The target was a DUF3168 domain-containing protein from Actinomycetes, or possibly one domain of it: MGRRLPRVNALLLAVLRSALAPRVAVGTRIPGRMRYPFVLARRVGGAAPDPRLFYDVALVDVQVWATSDAEAEDIAQQSRGALADAARPPQWAFPGLGHIQHFSEEAAPVDIPSDAEDHGIYRYQATYTLTVRPPRAA

The starting binder was a nanobody, numbered here sequentially rather than by an antibody scheme: EVKLVESGGGLVQPGGSLRLSCAASGFDFSFFVFGWYRQTPGKQRDLVADIKLDDSTYYGDSVKGRFTISRDNTKNTVYLQMNSLKPEDTAVYYCAAVDIYEEDGWYWGQGTQVTVSS

Predicted structure:
Amino acid sequence: MGRRLPRVNALLLAVLRSALAPRVAVGTRIPGRMRYPFVLARRVGGAAPDPRLFYDVALVDVQVWATSDAEAEDIAQQSRGALADAARPPQWAFPGLGHIQHFSEEAAPVDIPSDAEDHGIYRYQATYTLTVRPPRAA
Amino acid sequence: EVKLVESGGGLVQPGGSLRLSCAASGFDFSFFVFGWYRQTPGKQRDLVADIKLDDSTYYGDSVKGRFTISRDNTKNTVYLQMNSLKPEDTAVYYCAAVDIYEEDGWYWGQGTQVTVSS
């Protein structure tokens, strides 16, 4: 009976909420009513080299909404730091979810120009690659 | 089910102190992070303080140095010690709990009124 590959979005939620919530709201989907500051984190690509092996390589999107540019950038940097720290040995392990084994930065956090700035909302986006491993068998 | 019950609010003179408590039940305390928020009529809830799984804390600028958040895992309770209270601290104070595992795992208490007035 083989181990399943990790639920990447659930692992992202646990890592980022552990570091940022409740001050920063964190989700894997855009909520109907967003509270600021907010971080969206989700898998947008990547592939397990062989799904029968016990790891996956995920391309992950992390976006930040905040009410000032400095706050948005700071939270983007904190999000990067949390993911990197979670991958540093001993890795942060979450029962039932697994852990991040390796972290690399595909695109550093940058601001996203948008019409929302006319309403005082500032956005940053980053892209990371995560190697993830499933939870150990009980 | 997750339940949060705040207590300890009341009327106090400027310069006074109050200690709010948030008694939590219905969940494993070890997978939640907690915060205290406050709200005045017509405004959104503002974060006052939070406490993480490793007991690190954050405070809003207007309360830093005057308020202290803490928790007692043996009593499943989160506290907010409020010192040197000012009239602008008047609000309904809410305890929040966030489940790090569940997307919709954000929970609020009923709120407790704090009024700072002569």

The site centred on a target helix bearing Ala14 and Arg17, and on the following loop of Ala21, Pro22 and Arg23. It extended to target residues Gly27 to Arg29 and to a hydrophobic patch at Phe94, Pro95 and Leu97. The nanobody met this surface with its three binding loops, CDR1 to CDR3, and part of its framework. All structures were predicted, and every verdict on binding was computed from them rather than measured. Each design was made from, and compared with, the best one so far, called the baseline.

## Design 1: positions 50 and 104

The first design had tyrosine in place of Asp50 in CDR2 and serine in place of Asp104 in CDR3. Asp50 had rested against target Pro22, while Asp104 only grazed target Arg29. Predicted affinity fell sharply. Tyr50 still met Pro22, Ser104 made no lasting contact, and binder Lys52 gained a hydrogen bond to the backbone of target Ala19. However, binder Val33, Lys52 and Tyr58 lost contact with target Ala21, Leu20 and Arg23, respectively. The bulky ring may have displaced its neighbours, although the substitutions were not separated.

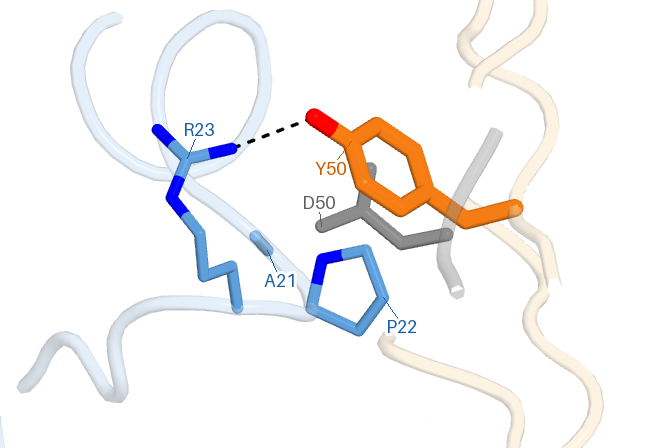
Tyrosine (orange) in place of binder Asp50 (gray), with target Ala21, Pro22 and Arg23 (blue). In every panel, a dashed line is a polar contact in that particular model; some don't hold up in repeat predictions, and the text doesn't count them.

## Design 2: positions 52 and 106

Tryptophan was put in place of Lys52, and threonine in place of Trp106. Lys52 had lain along target Ala19 to Ala21, hydrogen bonding to the Ala21 backbone, and Trp106 had touched target Pro22 and Arg35. By the model, this design was far less likely to bind. It could not be placed reliably on the target, so no contacts explained the result. Crowding at position 52 was one possibility.

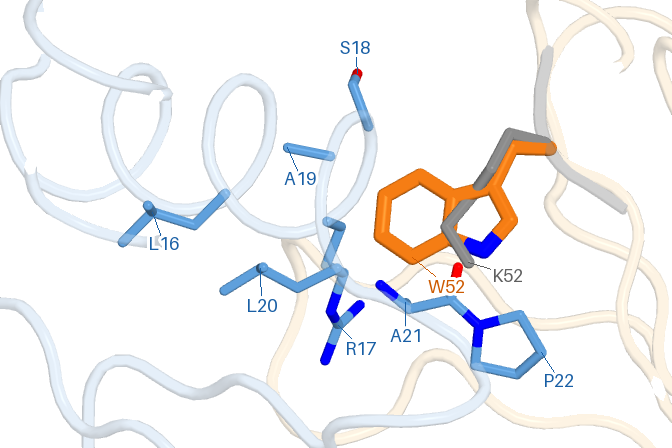
Tryptophan in place of Lys52, overlaid on the baseline pose beside target Leu16 to Pro22.

## Design 3: position 103

This design carried arginine in place of Glu103 in CDR3. The glutamate had lain against target Gly27 to Arg29, hydrogen bonding to the Thr28 side chain and the backbone of Thr28 and Arg29, while its own backbone bonded to target Arg17. A large fall in predicted affinity followed, and no dependable complex emerged. A carboxylate can accept hydrogen bonds from backbone amides, a role that the longer, positive arginine probably could not fill between target arginines.

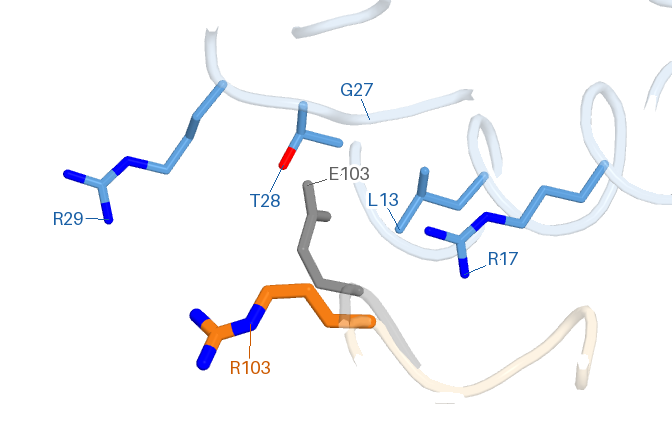
Arginine in place of Glu103, with target Arg17 and Gly27 to Arg29.

## Design 4: position 33

In CDR1, proline stood in place of Val33, which had contacted target Ala21 and Pro22. Predicted affinity rose, and this design became the baseline. Pro33 kept only the Ala21 contact, while binder Tyr101 newly reached target Phe94. Because proline restricts the backbone, it may have steadied a favourable loop shape.

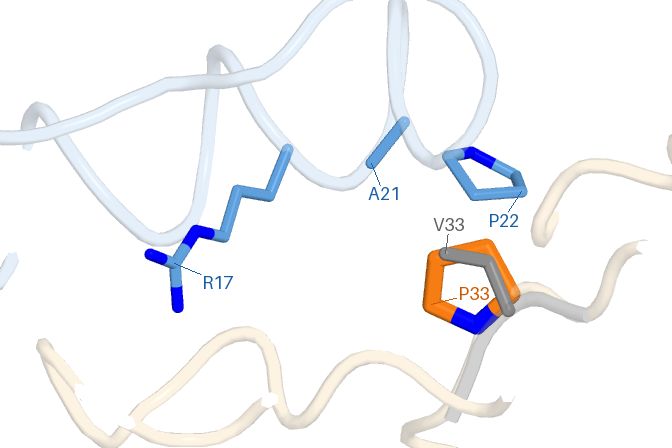
Proline in place of Val33, with target Arg17, Ala21 and Pro22.

## Design 5: positions 101 and 102

CDR3 received phenylalanine in place of Tyr101 and aspartate in place of Glu102. Tyr101 had touched target Phe94 and Leu97 and hydrogen bonded to the backbone of target Pro95, while the Glu102 backbone bonded to target Arg17. The design was more likely to bind, by the model, and both substitutions joined Pro33 in the baseline. Phe101 lost the hydrogen bond but added target Ala14 to its nonpolar contacts, and Asp102 kept the bond to Arg17. A ring without a hydroxyl plausibly suited the hydrophobic patch better, though neither substitution was tested alone.

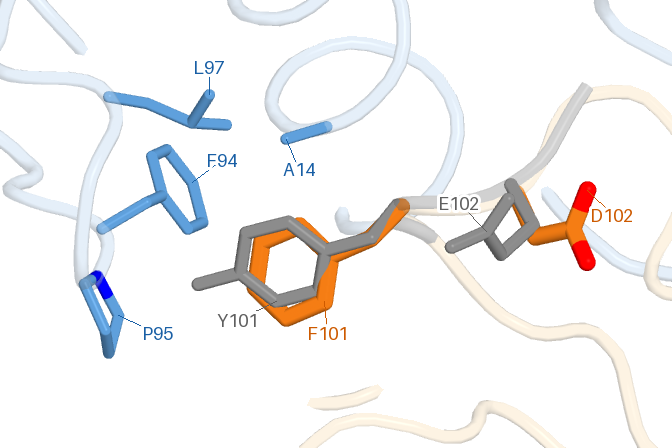
Phenylalanine and aspartate in place of Tyr101 and Glu102, with target Ala14, Phe94, Pro95 and Leu97.

## Design 6: position 106

Tyrosine was tried in place of Trp106, which in this baseline lay against target Pro22, Ala25 and Arg35. Predicted affinity was essentially unchanged, and tryptophan was retained. Tyr106 merely brushed Arg35, suggesting that the larger ring's contacts contributed little.

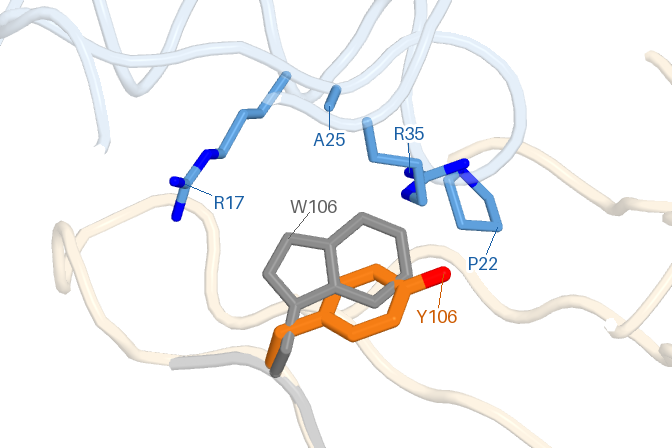
Tyrosine in place of Trp106, with target Pro22, Ala25 and Arg35.

## Design 7: positions 34 and 100

This design combined histidine in place of Phe34 with lysine in place of Ile100. Phe34 had scarcely reached target Pro22, whereas Ile100 sat among target Ala14, Arg17 and Phe94 and shared a main-chain hydrogen bond with Ala14. Predicted affinity dropped steeply, and the binder's position became uncertain. Burying a positive charge beside Arg17 was a likely cause, but histidine might also have disturbed the nanobody's core.

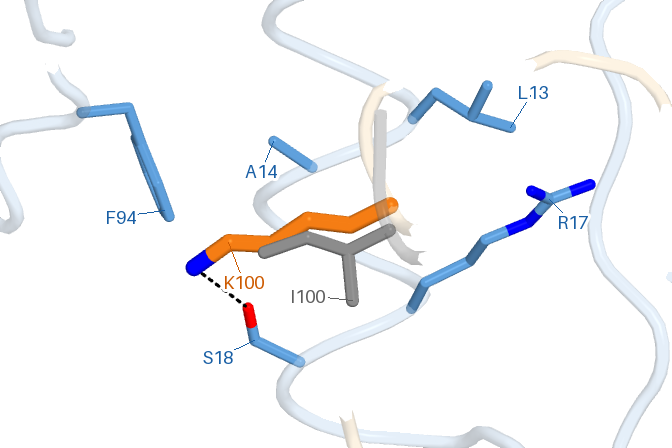
Lysine in place of Ile100, with target Ala14, Arg17 and Phe94.

## Design 8: position 101

Valine went in place of Phe101, whose ring had spanned target Ala14, Phe94 and Leu97. The model judged this design less likely to bind. Val101 reached only Leu97, so it appeared too short to cover the patch despite being hydrophobic.

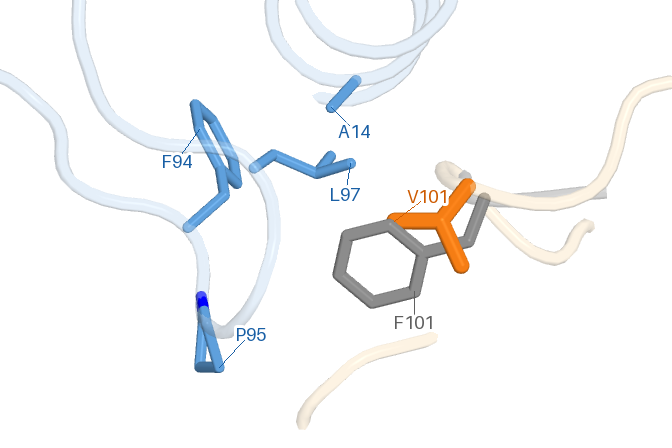
Valine in place of Phe101, with target Ala14, Phe94, Pro95 and Leu97.

## Design 9: position 104

Here tyrosine stood in place of Asp104, which had made glancing contact with target Arg29. Predicted affinity held about level, and the baseline was kept. Tyr104 was just as marginal to the interface, which probably explained the tolerance. Binder Glu103 stopped resting against Arg29 but kept its hydrogen bonds.

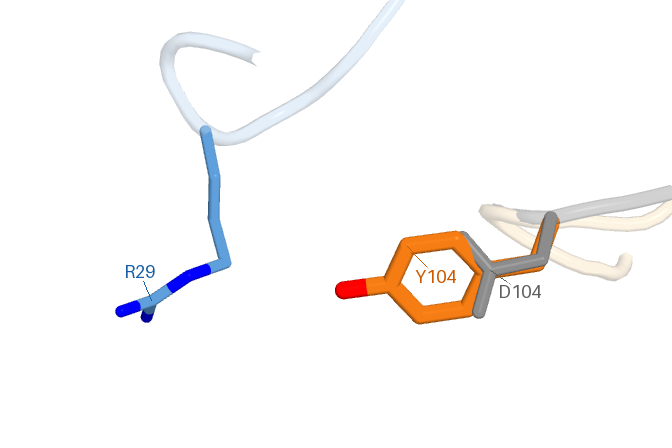
Tyrosine in place of Asp104, with target Arg29.

## Design 10: positions 31 and 32

CDR1 received tyrosine in place of Phe31, which had leaned on target Pro95, and alanine in place of Phe32, which had no persistent target contact. By the model, the design was about as likely to bind as the baseline, and it was not adopted. Tyr31 preserved the Pro95 contact and Ala32 stayed clear of the target, so the interface apparently lost nothing it used.

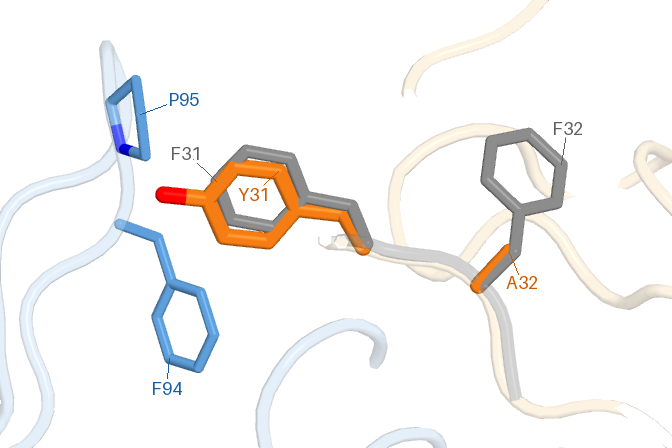
Tyrosine and alanine in place of Phe31 and Phe32, with target Phe94 and Pro95.

## Design 11: positions 31 and 53

Tyrosine in place of Phe31 was next paired with isoleucine in place of Leu53. The original residues had touched target Pro95 and Ser18, respectively. There was no appreciable change in predicted affinity, and the baseline stood. Both contacts survived, as might be expected of such conservative substitutions.

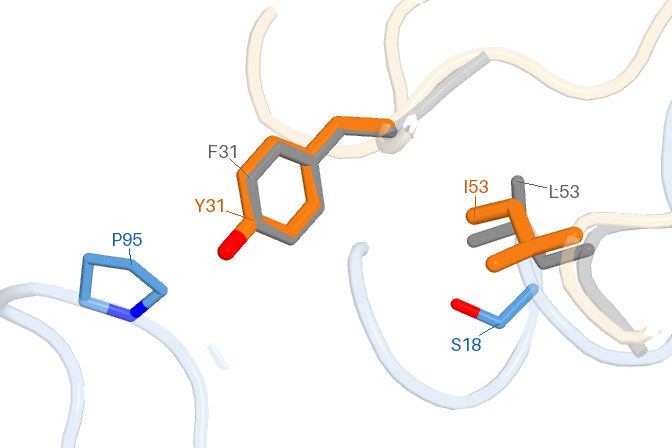
Tyrosine and isoleucine in place of Phe31 and Leu53, with target Ser18 and Pro95.

## Design 12: position 105

Glutamate was introduced in place of Gly105, a CDR3 residue that had only skimmed target Arg17. The design was much less likely to bind, by the model. Glu105 found no stable partner, and binder Glu103 no longer lay against target Arg29. That same loss had been harmless in design 9, so the contacts did not explain the fall. The loop may have needed the backbone freedom of glycine, or tolerated no further charge after three acidic residues.

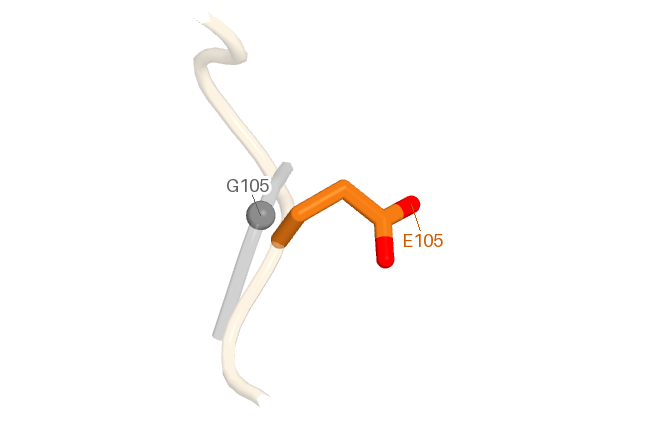
Glutamate in place of Gly105, with no target residue near enough to be drawn.

## Design 13: positions 103 and 106

This design had serine in place of Glu103 and arginine in place of Trp106. Glu103 had hydrogen bonded to target Arg17, Thr28 and Arg29, and Trp106 had covered target Pro22, Ala25 and Arg35. Predicted affinity fell heavily, with no trustworthy arrangement of the complex. Serine was probably too short to replace the glutamate, and Arg106 may have been repelled by Arg35, but the two effects could not be separated.

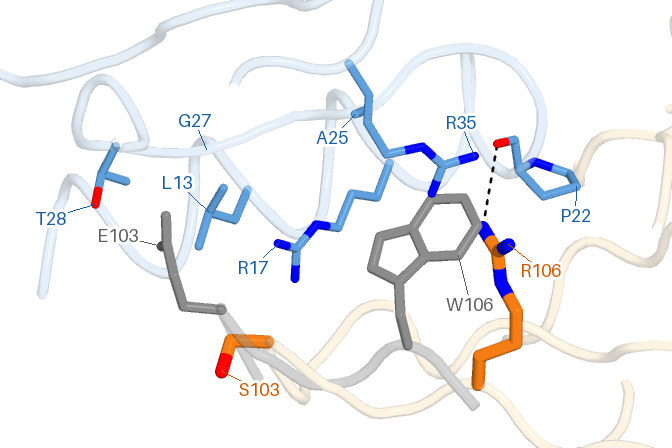
Serine and arginine in place of Glu103 and Trp106, with target Arg17, Pro22, Thr28 and Arg35.

## Design 14: positions 31 and 50

Proline was put in place of Phe31, and serine in place of Asp50. Phe31 had contacted target Pro95, while Asp50 touched target Pro22 and, in this baseline, hydrogen bonded to the backbone of target Arg23. Binding became less likely, by the model. Pro31 lost steady contact with the target, and Ser50 kept Pro22 but not the hydrogen bond. Either loss could have mattered, and a new bond from binder Lys52 to the backbone of target Ala19 evidently did not compensate.

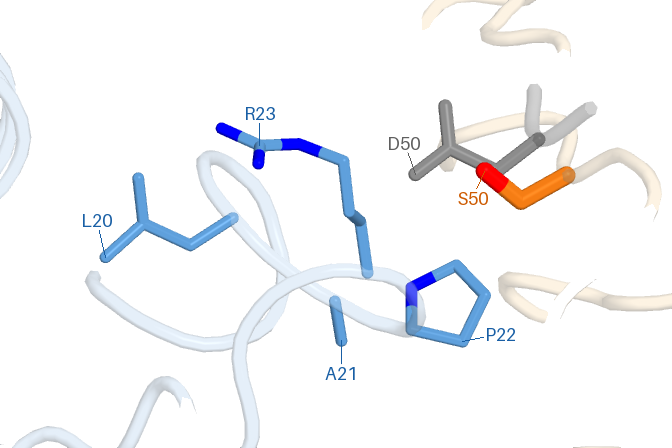
Serine in place of Asp50, with target Leu20 to Arg23.

## Design 15: position 100

Leucine was tried in place of Ile100, which had nestled against target Ala14, Arg17 and Phe94 with a main-chain hydrogen bond to Ala14. Predicted affinity fell. Leu100 kept those neighbours and added target Ser18, but the hydrogen bond disappeared, as did the packing of binder Glu103 against target Arg29. Isoleucine branches closer to the backbone and may have held the loop better against the helix.

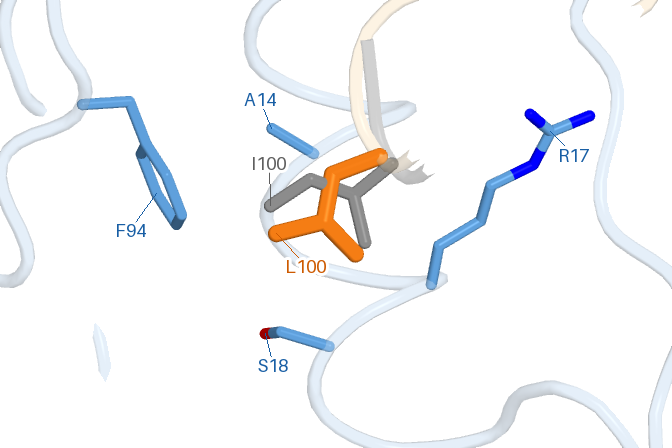
Leucine in place of Ile100, with target Ala14, Arg17, Ser18 and Phe94.

## Design 16: positions 103 and 106

Leucine in place of Glu103 was combined with threonine in place of Trp106. The glutamate had engaged target Arg17 and Gly27 to Arg29, and the tryptophan target Pro22, Ala25 and Arg35. The model rated this design far less likely to bind. Leu103 retained only its backbone bond to Arg17, and Thr106 had no consistent contact. Binder Lys52 and Val98 also drew away from target Ala19 and Arg17, respectively. Leucine's lack of a polar group probably contributed, although threonine may have shared responsibility.

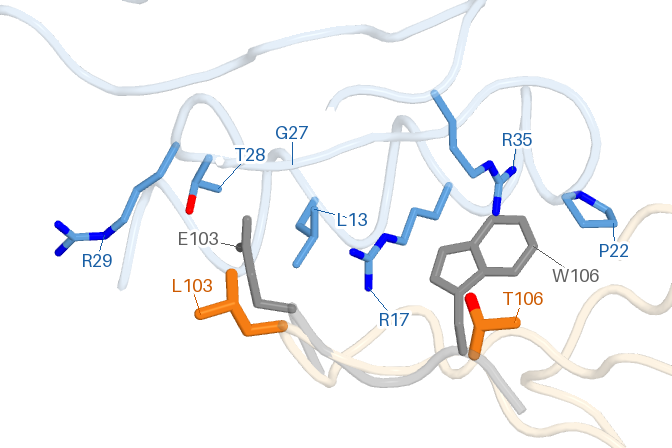
Leucine and threonine in place of Glu103 and Trp106, with target Arg17, Pro22, Gly27 to Arg29 and Arg35.

## Design 17: positions 31 and 103

This design carried leucine in place of Phe31, the neighbour of target Pro95, and aspartate in place of Glu103, which had hydrogen bonded to target Arg17, Thr28 and Arg29. The fall in predicted affinity was large, and no binding geometry could be assigned with confidence. Aspartate keeps the charge but is one carbon shorter, so reach may have been decisive, though an effect of Leu31 could not be excluded.

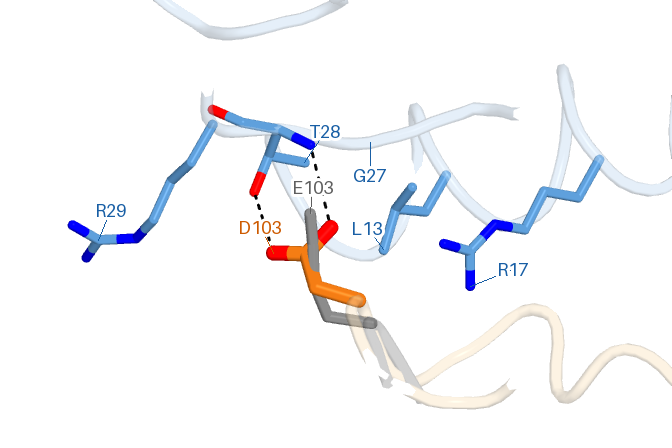
Aspartate in place of Glu103, with target Arg17 and Gly27 to Arg29.

## What the predictions favoured

The best overall was design 5, carrying Pro33, Phe101 and Asp102. Its interface was modelled with confidence, and its predicted affinity was far above that of the starting nanobody.

Its sequence was: EVKLVESGGGLVQPGGSLRLSCAASGFDFSFFPFGWYRQTPGKQRDLVADIKLDDSTYYGDSVKGRFTISRDNTKNTVYLQMNSLKPEDTAVYYCAAVDIFDEDGWYWGQGTQVTVSS

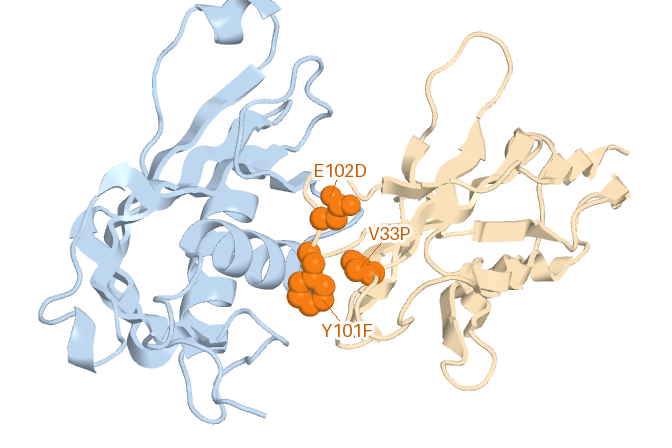
The whole final complex, with the target pale blue, the binder pale orange and the side chains that differ from the start as orange spheres.

The predictions favoured an interface carried mainly by CDR3, whose backbone at positions 99, 102 and 103 hydrogen bonded to target Arg17. Glutamate was preferred at binder position 103, apparently for both its length and its ability to bond to target Thr28 and Arg29. Every design lacking it fared far worse, although only arginine was tested alone. Against the target's hydrophobic patch, isoleucine was preferred even to leucine at position 100, and phenylalanine to the smaller valine at 101.

Outside CDR3, the model favoured proline at binder position 33. Paired substitutions gave weaker support for an aromatic ring at 31, facing target Pro95, and for keeping binder Asp50 and Lys52 along target Ala19 to Arg23. Binder positions 32, 53 and 104 tolerated changes, and 106 accepted tyrosine, while its nonaromatic replacements appeared only in poorly rated pairs. The predictions argued against positive charge at 103 and probably at 100, against glutamate in place of Gly105 and, more tentatively, against bulky rings at 50 and 52.